Student: What should an antibody offer a surface crowded with lysines and arginines, with a glutamate among them and oily and aromatic patches between? The target is an ArnR1-like winged helix-turn-helix domain-containing protein from Sulfolobaceae.
Target sequence: MSRKRNRMEIIANILEECKGGIKKTRLMYKTNLSYRLFCKYTRLLEKKGLITFVDNEYRLTAKGYDYLNRVKEYINLLKKLKEMRESLEDLKDEKQLIKR
The binder is an antibody Fv, numbered sequentially along each chain.
Starting heavy-chain and light-chain: VH: QVQLLESGGKLVKPGGSLRLSCAASGFTISDSEMIWIRQAPGKGLEWISYISSSDDGTIYADSLMGRFTISRDNAKNSLYLQMNSLRTEDTAVYYCARVDIDDDDDDDEGNPFYHWGQGTLVTVSS VL: DIVMTQSPLSLPVTPGEPASISCRSSQSLVSSNGYSALEWYLQKPGQSPQLLIYLASKRLSGVPDRFSGSGSGTDFTLKISRVEAEDAGVYYCMQELNPPLTFGGGTKVEIK

This is the structural model for those sequences.
């Protein structure tokens, strides 16, 4: 679960940085991925048609924009779920403290 | 078995040009992230350039900007380094290397590809 | 560029004794996935470099378990629990976080 969420967050970050076009070296810096891992992710995203390399820049494709919006929604829902779970945990702790 | 074999290293005069070749076997070079690294005699290792598997995007060390060009020929399964305006400080053994992670591993801790060639010596001297 | 500093420069070792090599980076090597982007290579005389350790502490398959890597962030160590004659050569650390990929200056391990 957390590993797949982290992977989705990495992908979302790459796609977000590609919206306005970005040089390969700049994208590496902005995503703070290891060199090998950066190569793995960009190859994957190009094979899936989510980004393209045109005029010496990475750019987000139409499919990439759609995927990015879906991933961001998924991450936001996971964040909401976590917050709801933590709120319920806080309520349990509050009931314990009220006890005399 | 994966192998990389560099060739084309020889003695050239300053200002000259030379093209190095790296023949790959056991894997498809067009599907791989490839780099050139050099080692001056008695010195450490220096990364030179990179070429992407899917888009032929390239990165070069700043000190080499404009003088060296990395490329590949997928039909020959080979990587190239075109070196122009050679200087004495370019004297080194040149290695090609594969730098990817194994795509079959879903874990970001996956095993790196780490295949290096045996190197080819370029000597730049008057 | 990320500067990699190794010590010692030379390390004479009696066979069967432990060896320890230090590597320090000029900035943190911790990447977005939480691992340190550091590798250790051995270059035996007359050979190309061979990878031993990746992600600071992961031993490549086929590398003997007498080799171990540790550290995170900026300070890293390669240890050899019992040095063998075949371990002689120059050891390099390398950062793979940012291009240009940069190597330490090397540590020459010599068998006494």
């Amino acid at each position: 679960m957390s590993r797949k969420r982290n992977r989705m967050e990495i992908i979302a970050n790459i796609l977000e940085e590609c919206k306005g076009g970005i040089k390969k070296t700049r994208l590496m810096y902005k995503t703070n991925l290891s060199y090998r891992l950066f190569c793995k992710y960009t190859r994957l995203l190009e094979k899936k048609g989510l980004i393209t390399f045109v005029d010496n820049e990475y750019r987000l494709t139409a499919k990439g924009y759609d995927y990015l919006n879906r991933v961001k929604e998924y991450i936001n829902l996971l964040k909401k779920l976590k917050e709801m779970r933590e709120s319920l945990e806080d309520l349990k702790d509050e009931k314990q403290l009220i006890k005399r | 078995q994966v192998q990389l074999l560099e060739s084309g290293g020889k003695l050239v005069k300053p200002g000259g040009s030379l093209r190095l070749s790296c023949a790959a076997s056991g894997f498809t070079i067009s599907d791989s992230e490839m780099i050139w690294i050099r080692q001056a005699p008695g010195k450490g290792l220096e990364w030179i350039s990179y070429i992407s598997s899917s888009d032929d995007g390239t990165i070069y060390a700043d000190s080499l900007m404009g003088r060296f060009t990395i490329s590949r020929d997928n039909a020959k399964n080979s990587l190239y380094l075109q070196m122009n305006s050679l200087r004495t400080e370019d004297t080194a053994v040149y290695y090609c290397a594969r730098v990817d992670i194994d795509d079959d591993d879903d874990d970001d801790e996956g095993n790196p590809f780490y295949h290096w060639g045996q190197g080819t010596l370029v000597t730049v001297s008057s | 560029d990320i500067v990699m500093t190794q010590s010692p420069l030379s390390l004479p070792v009696t066979p069967g004794e432990p060896a320890s090599i230090s590597c320090r980076s000029s900035q943190s090597l911790v990447s977005s996935n939480g691992y340190s982007a550091l590798e250790w290579y051995l270059q035996k005389p007359g050979q190309s470099p061979q990878l031993l350790i990746y992600l600071a502490s992961k031993r490549l398959s086929g590398v003997p378990d007498r080799f171990s890597g540790s550290g995170s962030g900026t300070d890293f160590t390669l240890k050899i629990s019992r040095v063998e004659a075949e371990d002689a050569g120059v050891y390099y650390c390398m950062q793979e976080l940012n291009p240009p990929l940069t190597f330490g200056g090397g540590t020459k391990v010599e068998i006494k």

Tutor: Nobody has made or tested any of these antibodies; the structures and the binding outcomes are all predictions. The target's positive charge comes from R3, R7, K24, R36, K40, R43 and K47, its lone nearby acid is E46, and M28, L33, Y35, L37, C39 and F53 supply the less polar surface. A binder must match the charges without wasting the patches. Each variant is compared with the running best, which is replaced only by a stronger one.

Student: Take heavy-chain D107N, in CDR-H3, with light-chain N33P, in CDR-L1. Would this variant outcompete the starting design for the target?

Tutor: No, the prediction is that it would lose. Heavy-chain D107 only grazes target R3 and K40; N107 hydrogen-bonds to R3, lies against it, and reaches K40 through its backbone. Light-chain N33 rests on target L37, while P33 moves to I10 and L33. Elsewhere, heavy-chain I35 loses its packing against target Y35. One possible reason is that N107 gives up a negative charge in a basic area, but the two edits can't be separated. The starting design stays.

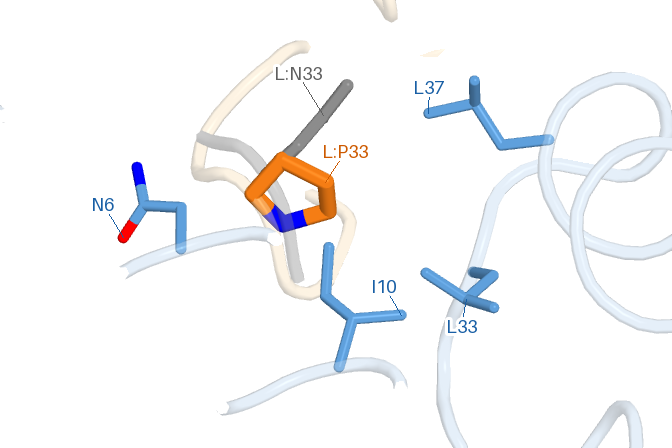
Light-chain N33P near target N6, I10, L33 and L37, with the old side chain gray, the new one orange and the target blue. The close-ups each come from a single predicted structure, whose polar contacts are dashed; the text goes by what most predictions agree on, which may be fewer bonds.

Student: Next, three CDR-H3 edits on the heavy-chain: D103S, D105N and D108E. Stronger binder, weaker binder, or no change?

Tutor: Weaker binder, as modelled. D108 starts with a salt bridge to target K40, a hydrogen bond to Y41 and packing against L37 and Y41. E108 has the same charge but is longer, and it leaves all of that for N6. S103 drops a salt bridge with target R43, and N105 gains a backbone hydrogen bond to K40. The loss of D108's whole cluster of contacts may matter most, though nothing here isolates it. None of the three is kept.

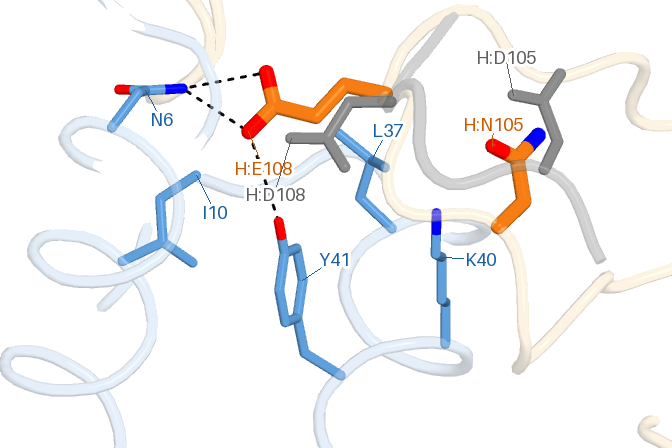
Heavy-chain D108E and D105N near target N6, I10, L37, K40 and Y41.

Student: Heavy-chain D55N is in CDR-H2, light-chain S31A in CDR-L1 and light-chain P99V in CDR-L3. Do they leave affinity intact?

Tutor: No, affinity is predicted to increase. Heavy-chain D55 has a salt bridge with target K24 and a hydrogen bond to Y58, but its negative charge sits close to E46. N55 gives up both bonds, hydrogen-bonds to E46 and stays against F53. Light-chain V99 keeps P99's contacts with target M28 and Y35 and adds T25, while A31 touches its surroundings more lightly than S31 did. Relief of the repulsion at E46 is a likely contributor, not a proven one. All three edits carry forward.

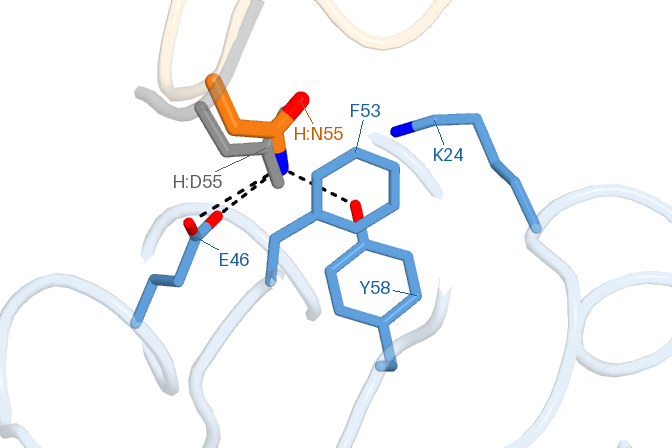
Heavy-chain D55N near target K24, E46, F53 and Y58.

Student: On that background, are heavy-chain S54L, in CDR-H2, and light-chain S32V, in CDR-L1, tolerated without loss of affinity?

Tutor: Yes, and affinity is even expected to improve. S54 makes a single hydrogen bond to target E46; L54 lies across R43, E46 and K47. Light-chain S32 hydrogen-bonds to the backbone of target T31 and N32. V32 gives that up but covers I10, N32 and L33, and its own backbone still pairs with N32. Heavy-chain D103 also gains a salt bridge with K47. The extra nonpolar contact probably helps, with credit shared between the edits. Both join the running best.

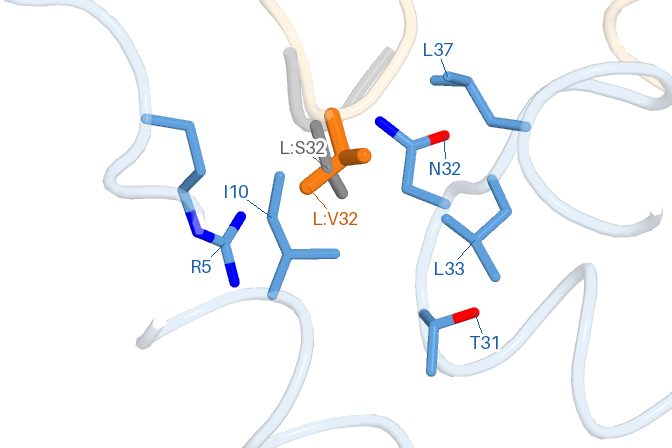
Light-chain S32V near target R5, I10, T31, N32, L33 and L37.

Student: Heavy-chain N111P is in CDR-H3 and light-chain Y35R in CDR-L1. Would this variant outcompete the running best?

Tutor: Plausibly not; the two are predicted to be evenly matched. P111 brushes target R36 just as N111 does, and light-chain residue 35 has no steady target contact as either tyrosine or arginine. Positions that touch so little probably have little to give or lose. The running best is unchanged.

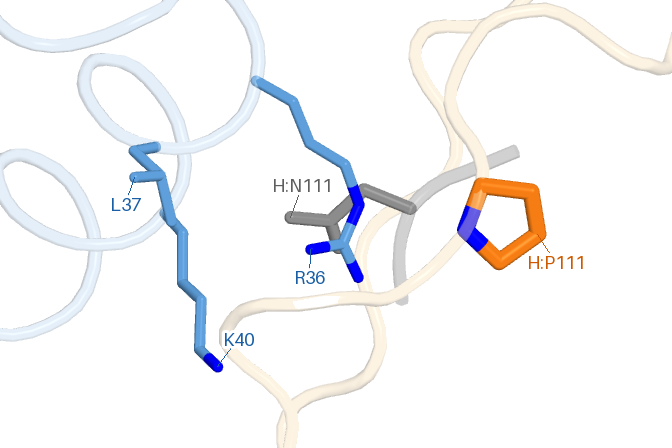
Heavy-chain N111P near target R36, L37 and K40.

Student: Now heavy-chain L54Y, in CDR-H2, heavy-chain I101V, in CDR-H3, and light-chain L101F, in CDR-L3. Which bin?

Tutor: Weaker binder, and by a large predicted margin. Y54 keeps target E46 and K47 but loses R43. V101 trades C39 for R36 and a backbone hydrogen bond to R43, while F101 keeps target Y35 and adds M28. Heavy-chain E33 and D100 even gain salt bridges with R43, against lost packing by heavy-chain I59 on K24 and light-chain V99 on target Y35. These contacts don't explain so steep a drop. All three edits are dropped.

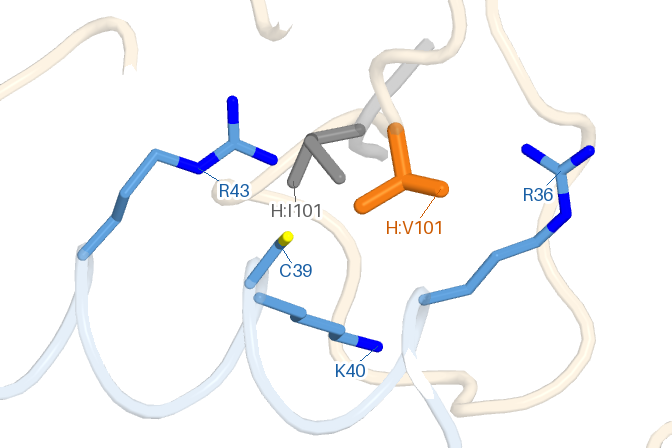
Heavy-chain I101V near target R36, C39, K40 and R43.

Student: Does heavy-chain D105S, in CDR-H3, alongside light-chain Y35R, in CDR-L1, leave affinity intact?

Tutor: Yes, affinity is predicted to hold about level. D105 has a salt bridge and a backbone hydrogen bond with target K40; S105 merely skims R7 and K40. The backbone of heavy-chain D107 picks up K40 instead, and light-chain residue 35 is again idle. Other acids in the same loop may cover for the missing charge. The running best stays.

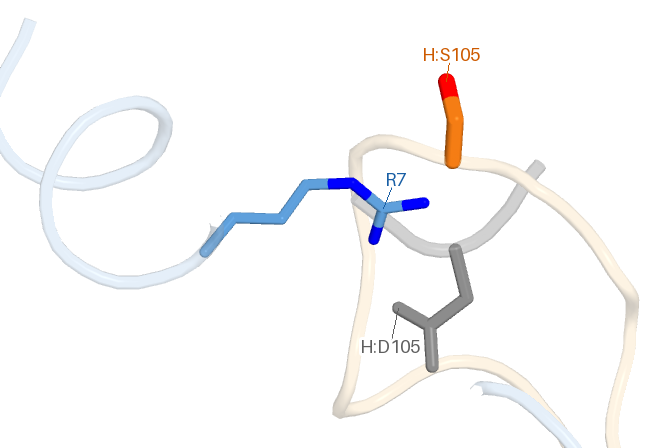
Heavy-chain D105S near target R7, with the old binder laid onto the new pose.

Student: Is heavy-chain G57E, in CDR-H2, with light-chain E39D, in CDR-L1, tolerated without loss of affinity?

Tutor: No, much of the affinity is predicted to be lost. G57 lightly touches target K24 and F53, and E39 lightly touches R36. The model doesn't settle on a trustworthy arrangement for the variant, so there are no new contacts to read and no reason to offer. Neither edit is kept.

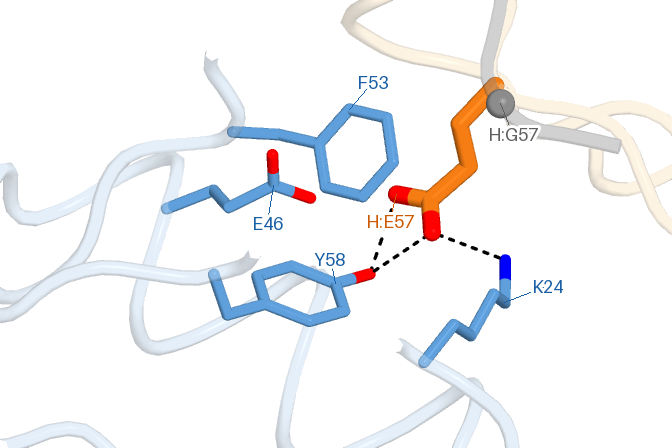
Heavy-chain G57E near target K24, E46, F53 and Y58.

Student: Three heavy-chain edits in CDR-H2: S53R, L54V and G57L. Would they outcompete the running best?

Tutor: No, this variant is predicted to lose badly. S53 only skirts target R43. R53 gains a salt bridge with E46 and hydrogen bonds to T42 and the backbone of C39, but it brings its positive charge up against R43. V54 leaves R43, E46 and K47 for F53, L57 settles on K24, and N55 loses its hydrogen bond to E46. Like charges at R43 may be part of the cost; the edits can't be told apart. The running best stands.

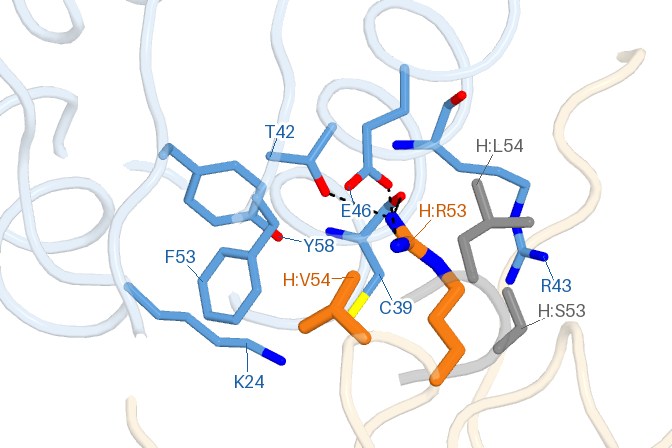
Heavy-chain S53R and L54V near target K24, C39, T42, R43, E46, F53 and Y58.

Student: Heavy-chain N55E and G57H, both in CDR-H2: stronger, weaker, or no change?

Tutor: Weaker binder, again by a wide predicted margin. N55 hydrogen-bonds to target K24 and E46 and rests on F53. E55 keeps none of this and places a negative charge near E46. H57 gains contact with K24, F53 and Y58, plus hydrogen bonds to E46 and Y58, yet the variant still falls. Repulsion between E55 and E46 is a reasonable suspect. Both edits are set aside.

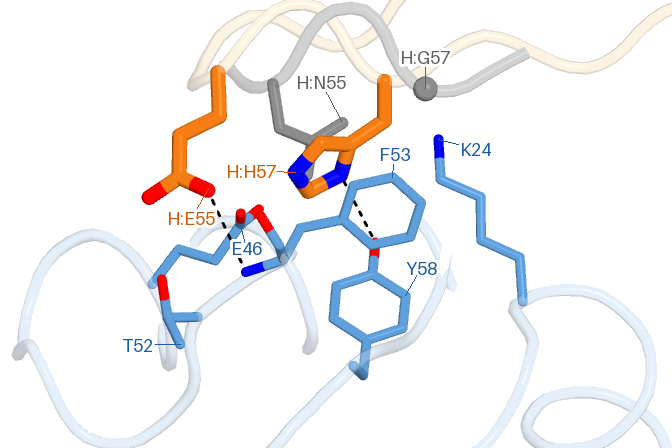
Heavy-chain N55E and G57H near target K24, E46, T52, F53 and Y58.

Student: Heavy-chain D31N is in CDR-H1, heavy-chain S53K in CDR-H2 and light-chain Y35F in CDR-L1. Is affinity left intact?

Tutor: No, affinity is predicted to drop sharply. The backbone of D31 hydrogen-bonds to target R43, and N31 has no steady contact. K53 leans on R43 with its positive charge close to both R43 and K47, which plausibly hurts. Light-chain F35 touches nothing, as before. The running best is unchanged.

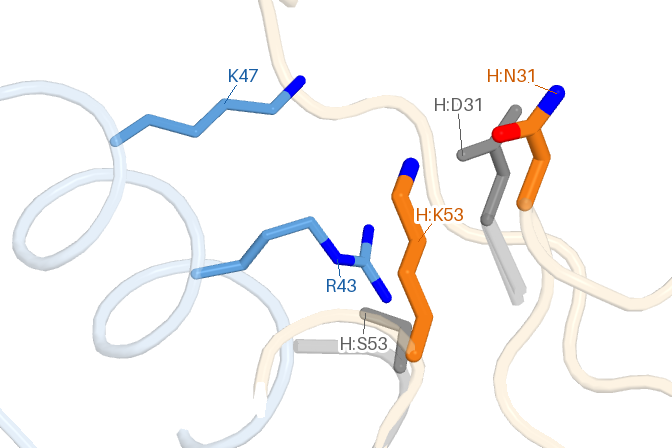
Heavy-chain S53K and D31N near target R43 and K47.

Student: Are heavy-chain D106Q and F113I, both in CDR-H3, tolerated together with light-chain E96D, in CDR-L3?

Tutor: No, a large loss of affinity is predicted. F113 rests on target Y35, while I113 only brushes R36. E96 hydrogen-bonds to the backbone of R36 and lies against that residue; D96 keeps its backbone pairing with target Y35 but loses R36, perhaps because its side chain is shorter. Q106 stays near R7 without a charge. No single edit can be blamed, and none is kept.

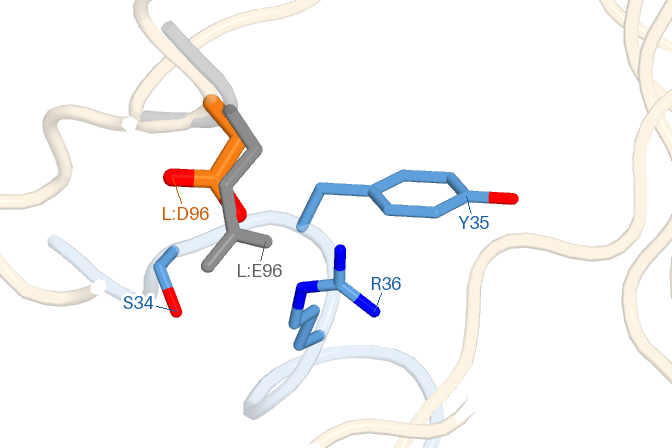
Light-chain E96D near target S34, Y35 and R36.

Student: Would heavy-chain S52A, in CDR-H2, with light-chain L97K, in CDR-L3, outcompete the running best?

Tutor: Yes, plausibly it would, by the predictions. A52 grazes target K24 just as S52 does. Light-chain L97 sits against S34, whereas K97 hydrogen-bonds to N32. The backbone of heavy-chain D105 gains R7, and light-chain V30 loses its backbone bond to N32. A polar partner for N32 may help, but the edits came together. Both carry forward.

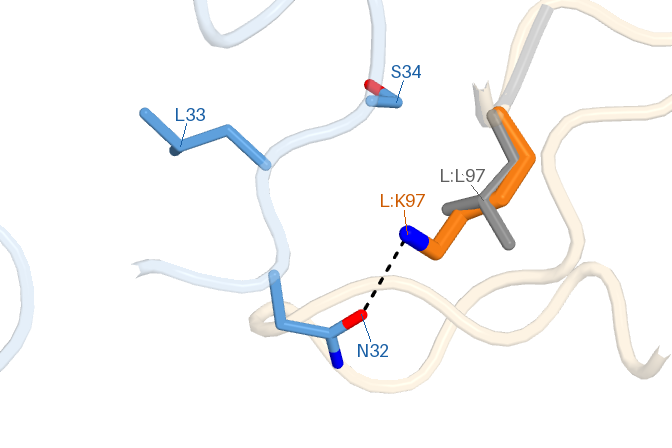
Light-chain L97K near target N32, L33 and S34.

Student: Sort this one: heavy-chain D105W and D106Q, in CDR-H3, with light-chain K97Q, in CDR-L3.

Tutor: Weaker binder, as predicted. W105 spreads over target R7, K40, Y41 and L44 but ends D105's salt bridge with K40. Q106 swaps a salt bridge with R7 for a backbone hydrogen bond. Light-chain Q97 still hydrogen-bonds to N32. Losing two acids at once beside basic residues is a likely reason. The running best stays.

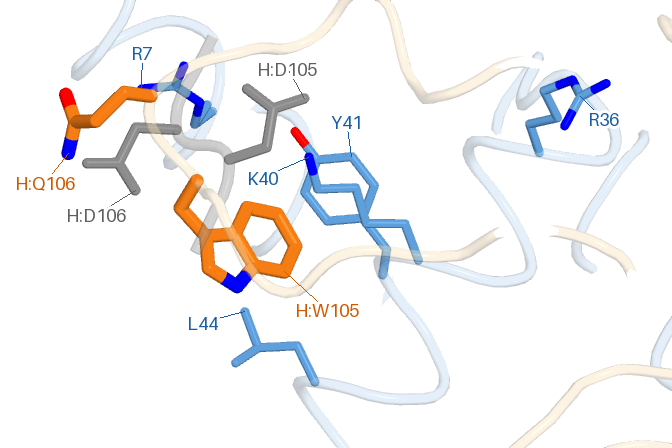
Heavy-chain D105W and D106Q near target R7, R36, K40, Y41 and L44.

Student: Do heavy-chain V99L and G110L, both in CDR-H3, leave affinity intact?

Tutor: Yes, it is predicted to be about the same. L99 loses V99's packing on target Y35, while L110 gains L37, where G110 had no steady contact. Heavy-chain D105 and D108 both lose salt bridges with K40, and I101 gains R36. Gains and losses may roughly cancel. Neither edit is adopted.

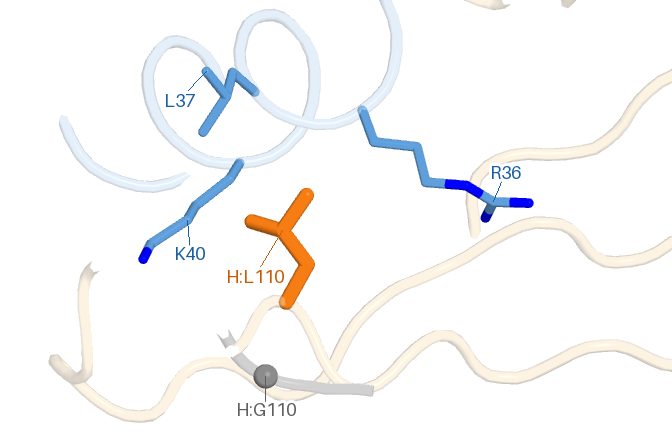
Heavy-chain G110L near target R36, L37 and K40.

Student: Is it tolerated to put back light-chain A31S, in CDR-L1, and V99P, in CDR-L3?

Tutor: No, some affinity is predicted to be lost. S31 rests on target S34 just as A31 does. P99 keeps M28 but loses T25 and target Y35, the likelier source of the drop. Light-chain E96 gains a salt bridge with R36, which evidently doesn't compensate. Alanine and valine remain.

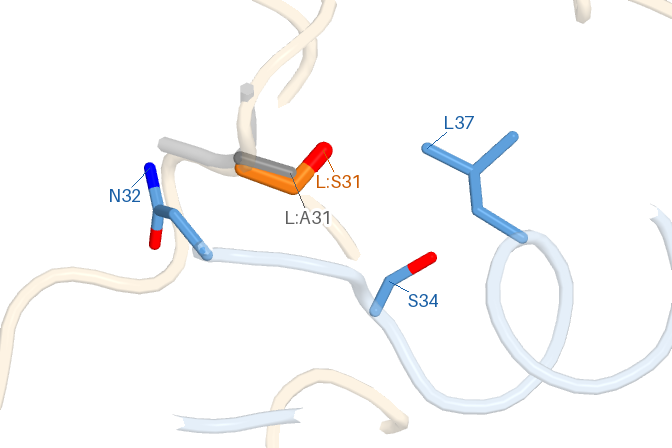
Light-chain A31S near target N32, S34 and L37.

Student: Would heavy-chain A52S, in CDR-H2, with heavy-chain D103P, in CDR-H3, outcompete the running best?

Tutor: Plausibly not; they are predicted to be evenly matched. D103 has salt bridges with target R43 and K47, and P103 only skims its neighbors. S52 grazes K24 as A52 does. The loop's remaining acids may soften the loss. The running best stands.

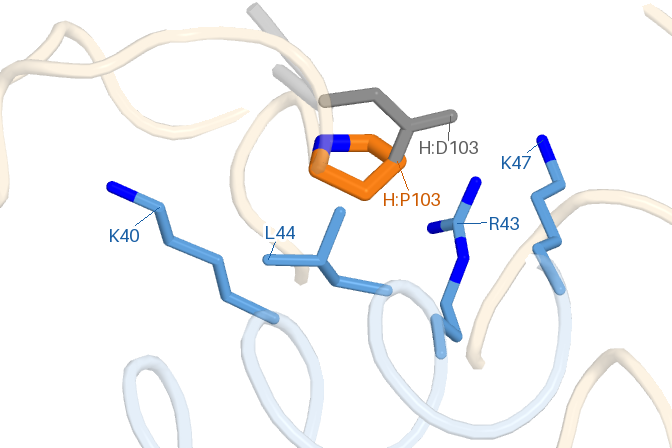
Heavy-chain D103P near target K40, R43, L44 and K47.

Student: Which design is best overall?

Tutor: The one that took up S52A and L97K. It carries heavy-chain S52A, S54L and D55N and light-chain S31A, S32V, L97K and P99V, and is predicted to bind far better than the start.
Final heavy-chain and light-chain: VH: QVQLLESGGKLVKPGGSLRLSCAASGFTISDSEMIWIRQAPGKGLEWISYIASLNDGTIYADSLMGRFTISRDNAKNSLYLQMNSLRTEDTAVYYCARVDIDDDDDDDEGNPFYHWGQGTLVTVSS VL: DIVMTQSPLSLPVTPGEPASISCRSSQSLVAVNGYSALEWYLQKPGQSPQLLIYLASKRLSGVPDRFSGSGSGTDFTLKISRVEAEDAGVYYCMQEKNVPLTFGGGTKVEIK

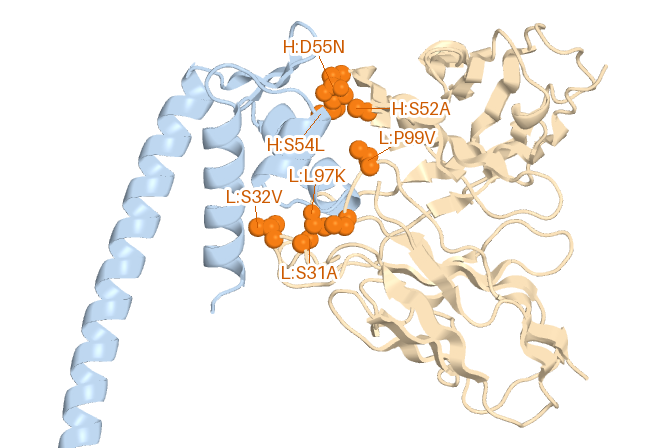
The whole final complex, target pale blue and binder pale orange, with the side chains that differ from the start as orange spheres.

Student: So what does this target want from a binder?

Tutor: The predictions favor an acidic CDR-H3 facing the basic surface: heavy-chain D103, D105, D106, D108 and E109 pair with target R3, R7, K40, R43 and K47. The acids are not equally critical. D103P and D105S each appear in a variant that holds level, while D106Q appears only in losing ones, and so does D108E, tried once.

In CDR-H2, they favor a neutral, hydrogen-bonding N55 beside target E46, and leucine at 54 over R43, E46 and K47. Avoid an acid at 55 and added positive charge at 53, next to R43. Keep G57: glutamate, leucine and histidine there all came with large losses, though always alongside other edits.

On the light-chain, they favor nonpolar V32 over target I10 and L33, V99 over T25, M28 and Y35, a full-length E96 at R36, and a polar side chain at 97 for N32. Light-chain position 35 makes no steady contact, so it is a poor place to look for gains. Most edits were tested in company, so these are leanings, not isolated effects.